Building a Two-Helix Minibinder Against an Actinomycete Signal Transduction Protein

The target is a signal transduction protein from Actinomycetes, and the surface the binder covers is mostly helical. One target helix offers A83, T84, V87, E88, L91 and D92, a mix of greasy and acidic side chains. Another runs from A112 to I120, with L116 near its middle and R113 beside it. Between them in sequence lies a short loop, G94 to R96, and R50 adds more positive charge. A good partner has to satisfy both the oily patches and the charges.

Target sequence: MRLQNIYRPLVIDADPSETLSDVATRMRENDVSSLAVIDDGQLVGIITERDVVTAVAERATSDARIAAYMTPHPVTADPDESATAVVERMLDLGVRHLPVVRSGVVVGMVSARDLLALEIWPRASGVD

The binder is a 74-residue minibinder that lays two helices on this surface. In helix 1, N16 hydrogen-bonds to the backbone of the target's G94, E19 and D23 pair with target arginines, and V20, V24 and L27 supply nonpolar contact. In helix 2, V56, I59 and V60 meet the target's nonpolar side chains, while R63 faces its acids E88 and D92.

Starting binder sequence: SNPNDTREELEAQLENAQEVMDDVQALLAERARAYNRAHGGDPEIPFEPTEEDYAVLGIVANRIERLQARIAAL

In silico complex, binder last:
């Protein structure tokens, strides 16, 4: 199960009513470039650093709500998928991040930078 | 992958594919540097990408090539 060894299992999330400022701060403080957007326990979107930059470029105020700038109903990945299947999906969709969902629950996030997460030292600890 | 994609849509897809390639290559380069530092750059034990690394790179490279060809054909 190749994604389960390379996706980030810690979910940093946001609520669709939060502001651009809130999510930008959360991204910076957690050193992440995307957040899952959860409403009432359900995945409703993904907000990325690029989305925040785009919103600012479109003159959104810092207190604008992320619901207007997030990607709603994102396509997801499954922990059992291969890195090659996931990169094809990213290319098909024009995205660099996918939420990872197992049995309807968001369990992590995978990014293009995660797809080659091999460790040299020791190899077994960083590779499945 | 829609044959009716406009030039603008194809160019956005190409930009995304190029960014994915940059991300993948940057991580691989970082790992190669860490490997070489640990081994003193010994040519007898060079850093080697895995078969999966090459498969991912190949998928992205092939997509870039196809998008470039489609844009050139417009």
């Amino acid at each position: 199960m190749r994604l389960q060894n390379i996706y980030r299992p810690l979910v940093i999330d946001a609520d669709p009513s939060e502001t651009l400022s809130d999510v930008a701060t959360r991204m910076r403080e957690n050193d992440v470039s995307s957040l899952a957007v959860i409403d009432d326990g359900q995945l409703v979107g993904i907000i990325t650093e690029r989305d925040v930059v785009t919103a600012v470029a479109e003159r959104a105020t810092s207190d604008a709500r992320i619901a207007a700038y997030m990607t709603p109903h994102p396509v997801t990945a499954d922990p059992d998928e291969s890195a090659t299947a996931v990169v094809e999906r990213m290319l098909d969709l024009g995205v660099r991040h996918l939420p990872v969902v197992r049995s309807g629950v968001v369990v992590g996030m995978v990014s293009a930078r995660d797809l080659l997460a091999l460790e040299i030292w020791p190899r077994a600890s960083g590779v499945d | 992958s829609n044959p009716n994609d406009t030039r603008e849509e194809l160019e956005a897809q190409l930009e995304n594919a190029q960014e994915v390639m940059d991300d993948v290559q940057a991580l691989l380069a970082e790992r190669a540097r860490a490997y070489n530092r640990a081994h003193g750059g010994d040519p007898e034990i060079p850093f080697e990408p895995t078969e999966e690394d090459y498969a991912v790179l190949g998928i992205v490279a092939n997509r870039i090539e196809r998008l470039q060809a489609r844009i050139a054909a417009l």

Structures and outcomes alike are computed: a structure prediction model's confidence in the interface stands in for binding, and nothing here was measured in the lab.

Problem: V24 sits in helix 1 and rests against the target's L116. What happens with V24P, which keeps a nonpolar side chain but makes it proline?

Solution: Predicted binding is far weaker, and the current lead stays as it was. The model no longer settles on a trustworthy pose, so no new contacts can be read. Proline lacks the backbone NH that a helix normally uses, so a disturbed helix 1 is a likely reason.

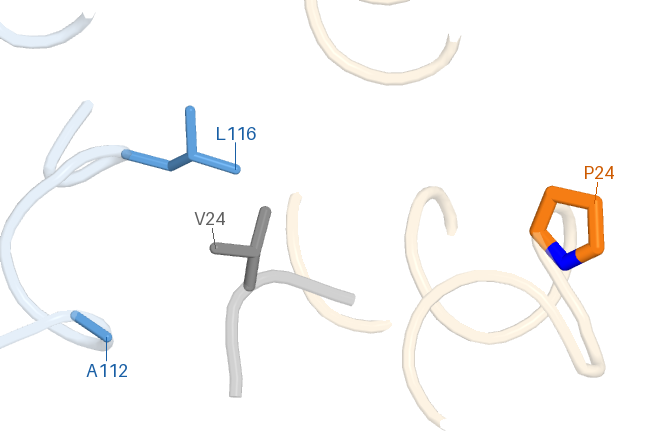
Close-up of V24P laid onto the earlier design's pose, with the old side chain in gray, the new one in orange and the target's A112 and L116 in blue. Only one of the repeated predictions is pictured each time, with dashes for its possible hydrogen bonds; some don't hold up in repeat predictions, and the text doesn't count them.

Problem: D53, in helix 2, also lies against the target's L116. Does D53E, the same charge on a side chain one carbon longer, change anything?

Solution: The modelled interaction is essentially unchanged, so the substitution is not kept. E53 still touches L116. The two acids are close chemical relatives, which probably explains the flat result.

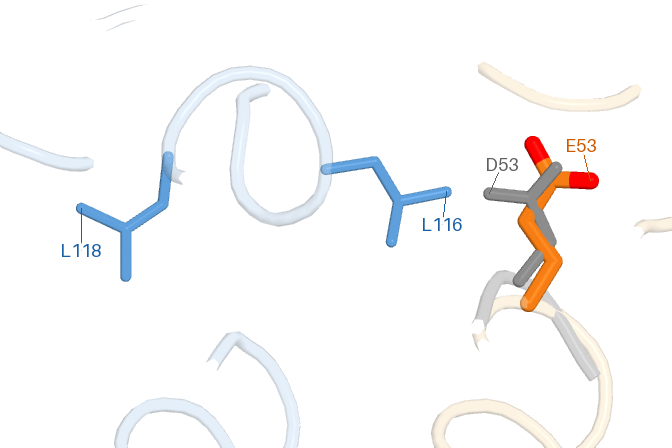
Close-up of D53E with the target's L116 and L118.

Problem: F47 is in the loop between the helices, against the target's I120. Can the larger aromatic ring of F47W do more there?

Solution: Predicted binding holds level, and F47 remains in the current lead. W47 loses its lasting contact with the target, while the binder's R31 gains a hydrogen bond to the backbone of the target's A117. The loss and the gain may offset each other, though the contacts alone cannot prove it.

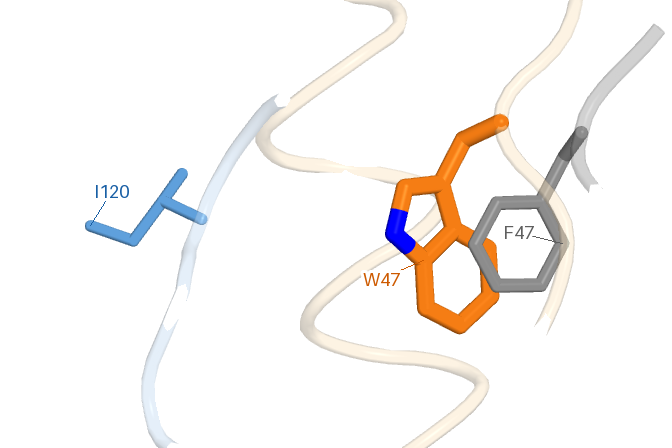
Close-up of F47W with the target's I120.

Problem: E30, in helix 1, makes only slight contact with the target's R113. What does the shorter acid in E30D do?

Solution: There is no real change in the predicted binding, and the variant is set aside. D30 does form a salt bridge with R113 in the model. An extra charge pair on paper need not add much, perhaps because both partners give up water to form it.

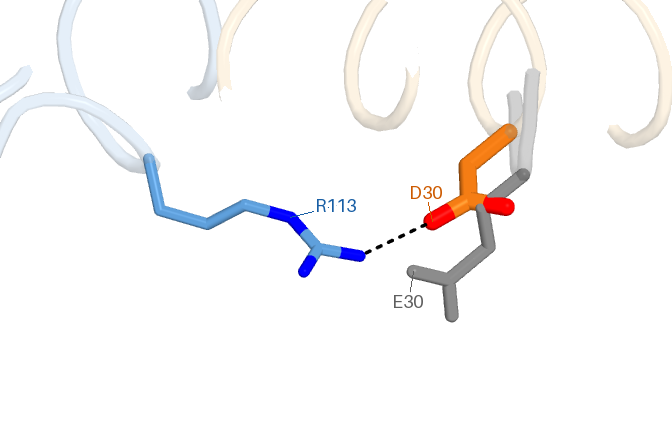
Close-up of E30D with the target's R113.

Problem: I59, in helix 2, nestles against the target's T84, V87 and E88. Is there room for the bulkier aromatic side chain of I59F?

Solution: The modelled interaction gets much weaker, and I59 stays. No reliable pose emerges, so the fate of the old contacts is unknown. Phenylalanine is just as nonpolar but larger and differently shaped, so a poor fit is the likelier cause.

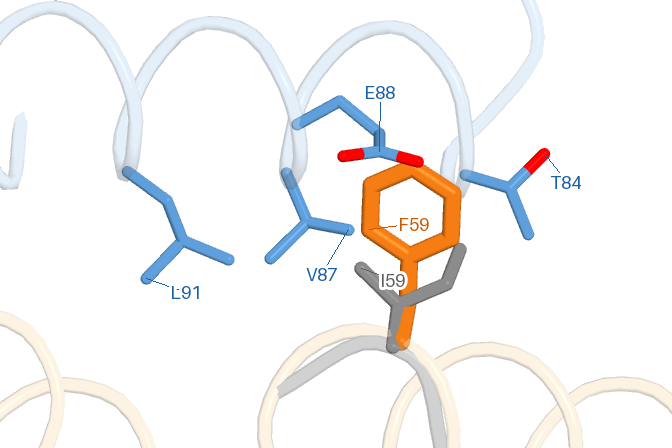
Close-up of I59F laid onto the earlier design's pose, with the target's T84, V87, E88 and L91.

Problem: Back at V24, next to the target's L116, V24T keeps a similar size and branching but adds a hydroxyl group. Does the polarity matter?

Solution: Hardly at all: predicted binding comes out about even, and V24 is retained. T24 still rests against L116. Threonine nearly matches valine in shape, and its methyl group can still offer nonpolar contact, which may be why the swap is tolerated.

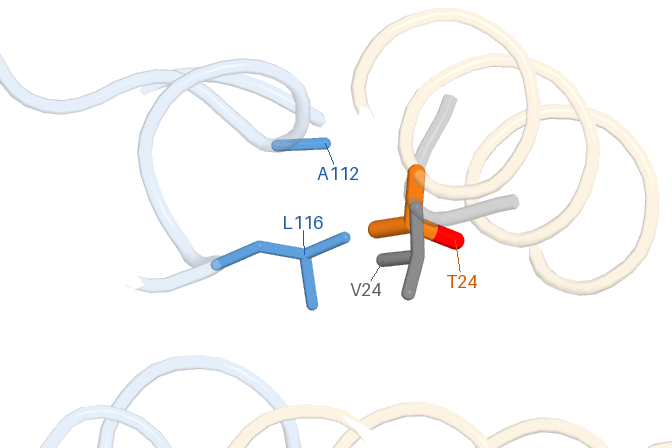
Close-up of V24T with the target's A112 and L116.

Problem: R63, in helix 2, forms salt bridges with the target's E88 and D92 and lies along L91. What if R63Q keeps a polar side chain but removes the charge?

Solution: The modelled interaction gets weaker, and the current lead keeps its arginine. The model offers no pose firm enough to show what Q63 touches. Glutamine cannot form a salt bridge, so the two target acids probably lose their charged partner.

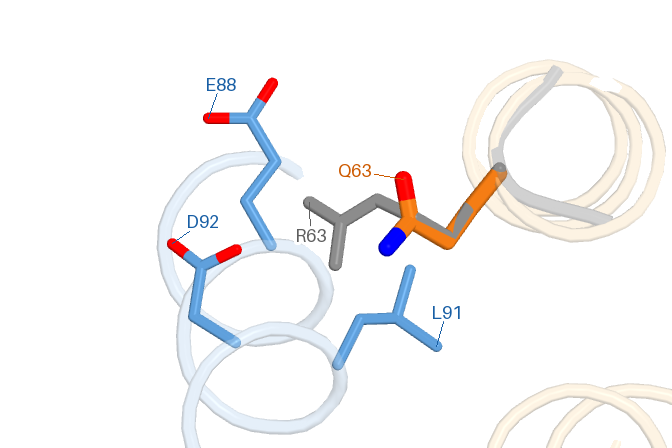
Close-up of R63Q with the target's E88, L91 and D92.

Problem: E52, near the start of helix 2, only grazes the target's A83 and T84. Does E52D, the same charge on a shorter side chain, alter the picture?

Solution: Predicted binding barely moves, and the variant is not carried forward. D52 now lies against the target's M1. Elsewhere, the binder's E19 loses its salt bridge with R96 and V60 loses its contact with L91. Those losses would suggest a weaker result, so the contacts do not explain this one.

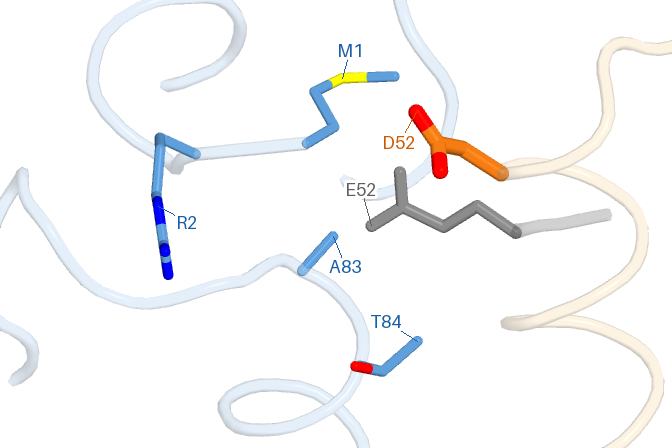
Close-up of E52D with the target's M1, R2, A83 and T84.

Problem: N16, in helix 1, hydrogen-bonds to the backbone of the target's G94 and sits against that residue. How does N16H, with its larger aromatic ring, fare at this loop?

Solution: Predicted binding is stronger, and H16 joins the current lead. Its side chain hydrogen-bonds to the backbone of both G94 and V95 and touches both residues. The binder's E19 loses its salt bridge with R96, yet the variant still comes out ahead. A ring that is both polar and broad probably suits this exposed loop.

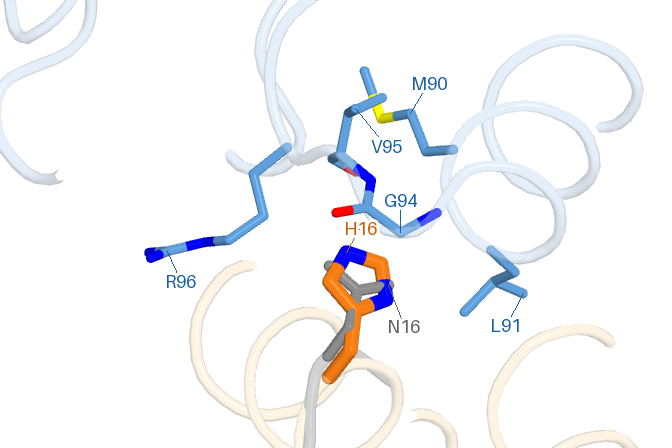
Close-up of N16H with the target's M90, L91, G94, V95 and R96.

Problem: H16 now bonds to the backbone of the target's G94 and V95. Would H16R, a longer side chain with a full positive charge, serve as well?

Solution: The modelled interaction collapses to a much weaker one, and H16 stays. No dependable pose remains to show where R16 goes. The target's R50 and R96 are nearby, so repulsion between like charges may contribute, as may the arginine's length.

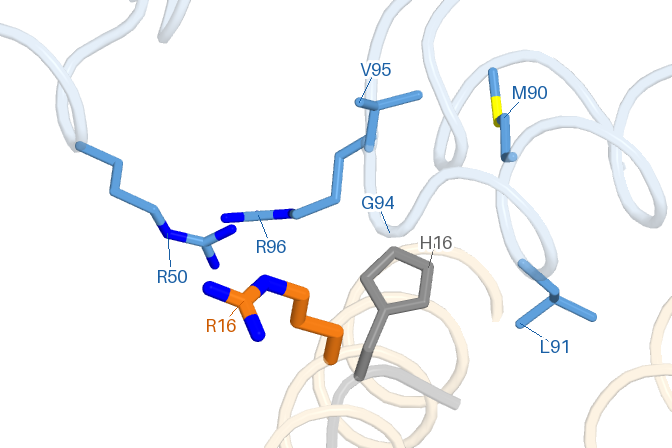
Close-up of H16R with the target's R50, M90, L91, G94, V95 and R96.

Problem: V56, in helix 2, is pressed against the target's A83, V87 and L116. What does V56S, smaller and polar, do in such nonpolar company?

Solution: Predicted binding drops sharply, and the valine is kept. The model cannot place this variant with confidence, so its contacts stay unknown. Serine offers less nonpolar surface and brings a hydroxyl group to an oily patch, a likely source of the loss.

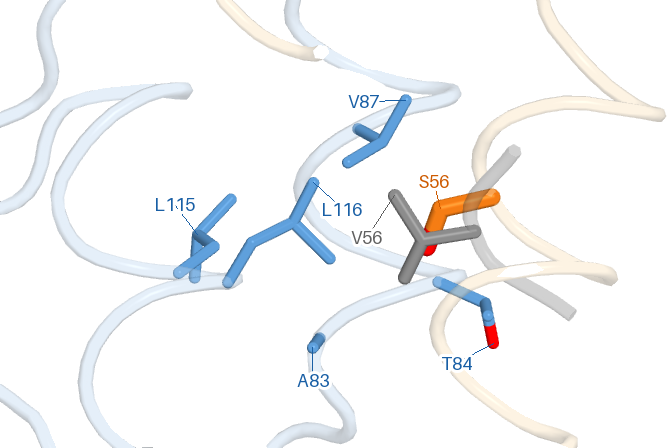
Close-up of V56S with the target's A83, T84, V87, L115 and L116.

Problem: Position 16 comes up again, with H16 touching the target's G94 and V95. H16Q is uncharged and can still hydrogen-bond. Is that enough?

Solution: It is not, by this prediction: the interaction is far weaker, and H16 remains in the current lead. Again there is no pose to trust. Since glutamine carries no charge, repulsion cannot be the whole story at this site. Q and R are both longer and more flexible than the original N, and both lack histidine's ring, so shape may matter as much as polarity.

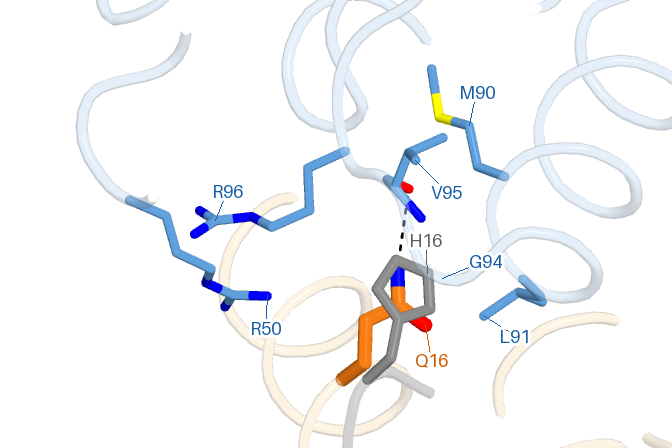
Close-up of H16Q with the target's R50, M90, L91, G94, V95 and R96.

Problem: I59 still meets the target's T84, V87 and E88. Can I59V, one carbon smaller, hold the same place?

Solution: The predicted interaction is much the same, so I59 stays. V59 keeps contact with all three target residues. Valine is also nonpolar and branched close to the backbone, which probably lets it stand in for isoleucine.

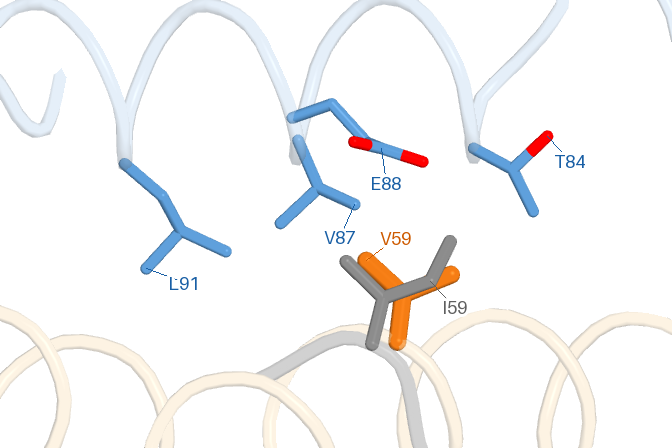
Close-up of I59V with the target's T84, V87, E88 and L91.

Problem: V56 lies against the target's A83, V87 and L116. Does the extra carbon of V56I bring any benefit?

Solution: None that the model can see; predicted binding is level, and V56 is kept. I56 still touches V87 and L116 but no longer reaches A83. The side chain stays nonpolar and similar in shape, which likely preserves most of what valine provides.

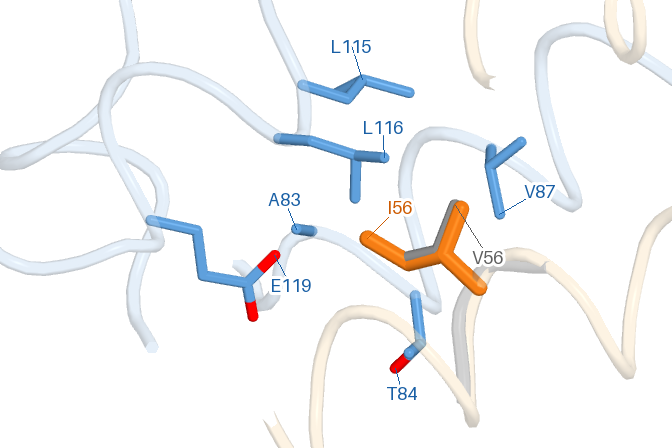
Close-up of V56I with the target's A83, T84, V87, L115, L116 and E119.

Problem: D53 places a small, charged side chain against the target's L116. What does D53Y, a large aromatic one, do instead?

Solution: The modelled interaction gets stronger, and Y53 enters the current lead. It contacts the same residue, L116. Tyrosine can cover a leucine with far more nonpolar surface than an acid can, a plausible reason for the gain, and one that fits the flat result for glutamate.

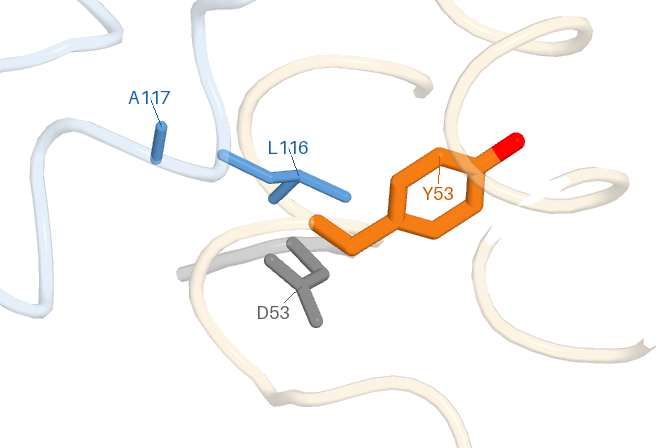
Close-up of D53Y with the target's L116 and A117.

Problem: L27, in helix 1, touches the target's R113 and A117 only lightly in the current lead. What follows from L27G, which removes the side chain altogether?

Solution: Predicted binding is stronger, and G27 is carried forward. The glycine keeps only a faint contact with R113. Glycine usually makes a helix less stable, and no new contact appears here, so the contacts do not explain the gain.

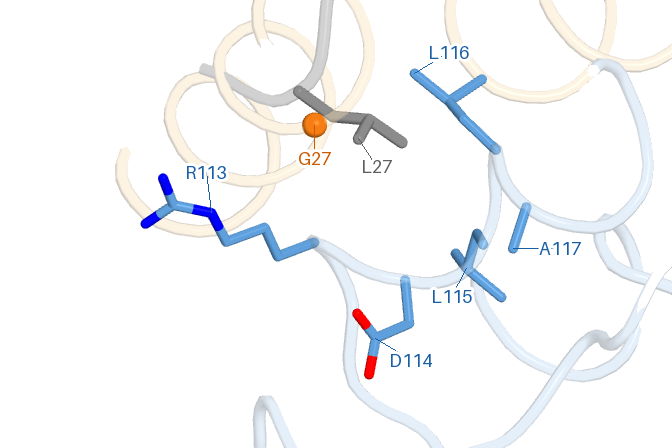
Close-up of L27G with the target's R113, D114, L115, L116 and A117.

Problem: R66, in helix 2, has no lasting contact with the target. Does reversing its charge with R66E matter?

Solution: The prediction stays flat, and R66 is retained. E66 has no lasting contact with the target either. A side chain this far from the partner probably has little influence on the interface.

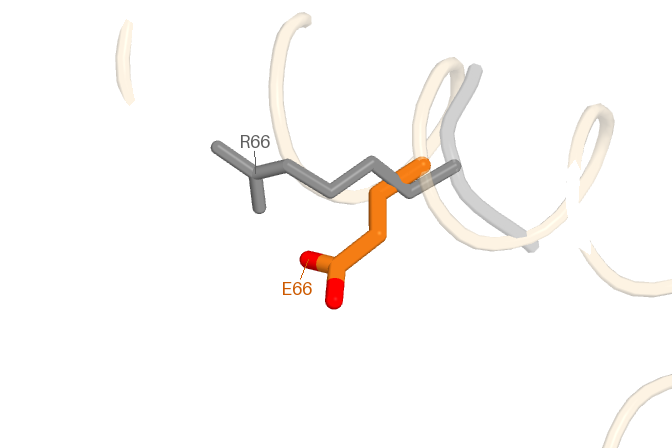
Close-up of R66E, with no target residue close enough to be drawn.

The overall best design is therefore the starting binder with N16H/D53Y/L27G, and its predicted binding is far stronger than the start's.

Final binder sequence: SNPNDTREELEAQLEHAQEVMDDVQAGLAERARAYNRAHGGDPEIPFEPTEEYYAVLGIVANRIERLQARIAAL

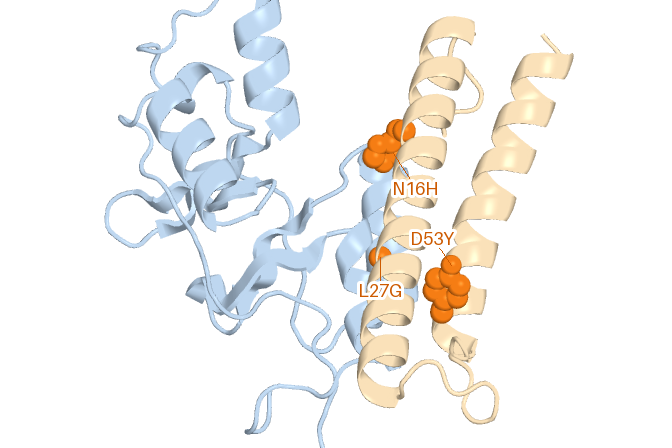
The whole final complex, with the target in pale blue, the binder in pale orange and the side chains that differ from the start as orange spheres.

What does this target want from a binder? At its G94–V95 loop, the predictions favor histidine at position 16, over asparagine and well over arginine or glutamine. Against the target's helices, they favor compact, branched nonpolar side chains in helix 2: valine or isoleucine at both 56 and 59, with no serine at 56 and no phenylalanine at 59. Position 53, over L116, does better with tyrosine than with either acid.

Charge should answer charge. Arginine at 63 faces E88 and D92, and losing its charge costs predicted binding. In the final model, E19 pairs with R50, D23 with R96 and E30 with R113, though E19 and D23 were never varied, and swapping one acid for another at 30 changed nothing. In helix 1, position 24 accepts valine or threonine but not proline. Glycine at 27 is favored for reasons the contacts leave open, so it is better treated as a finding about this design than as a general rule.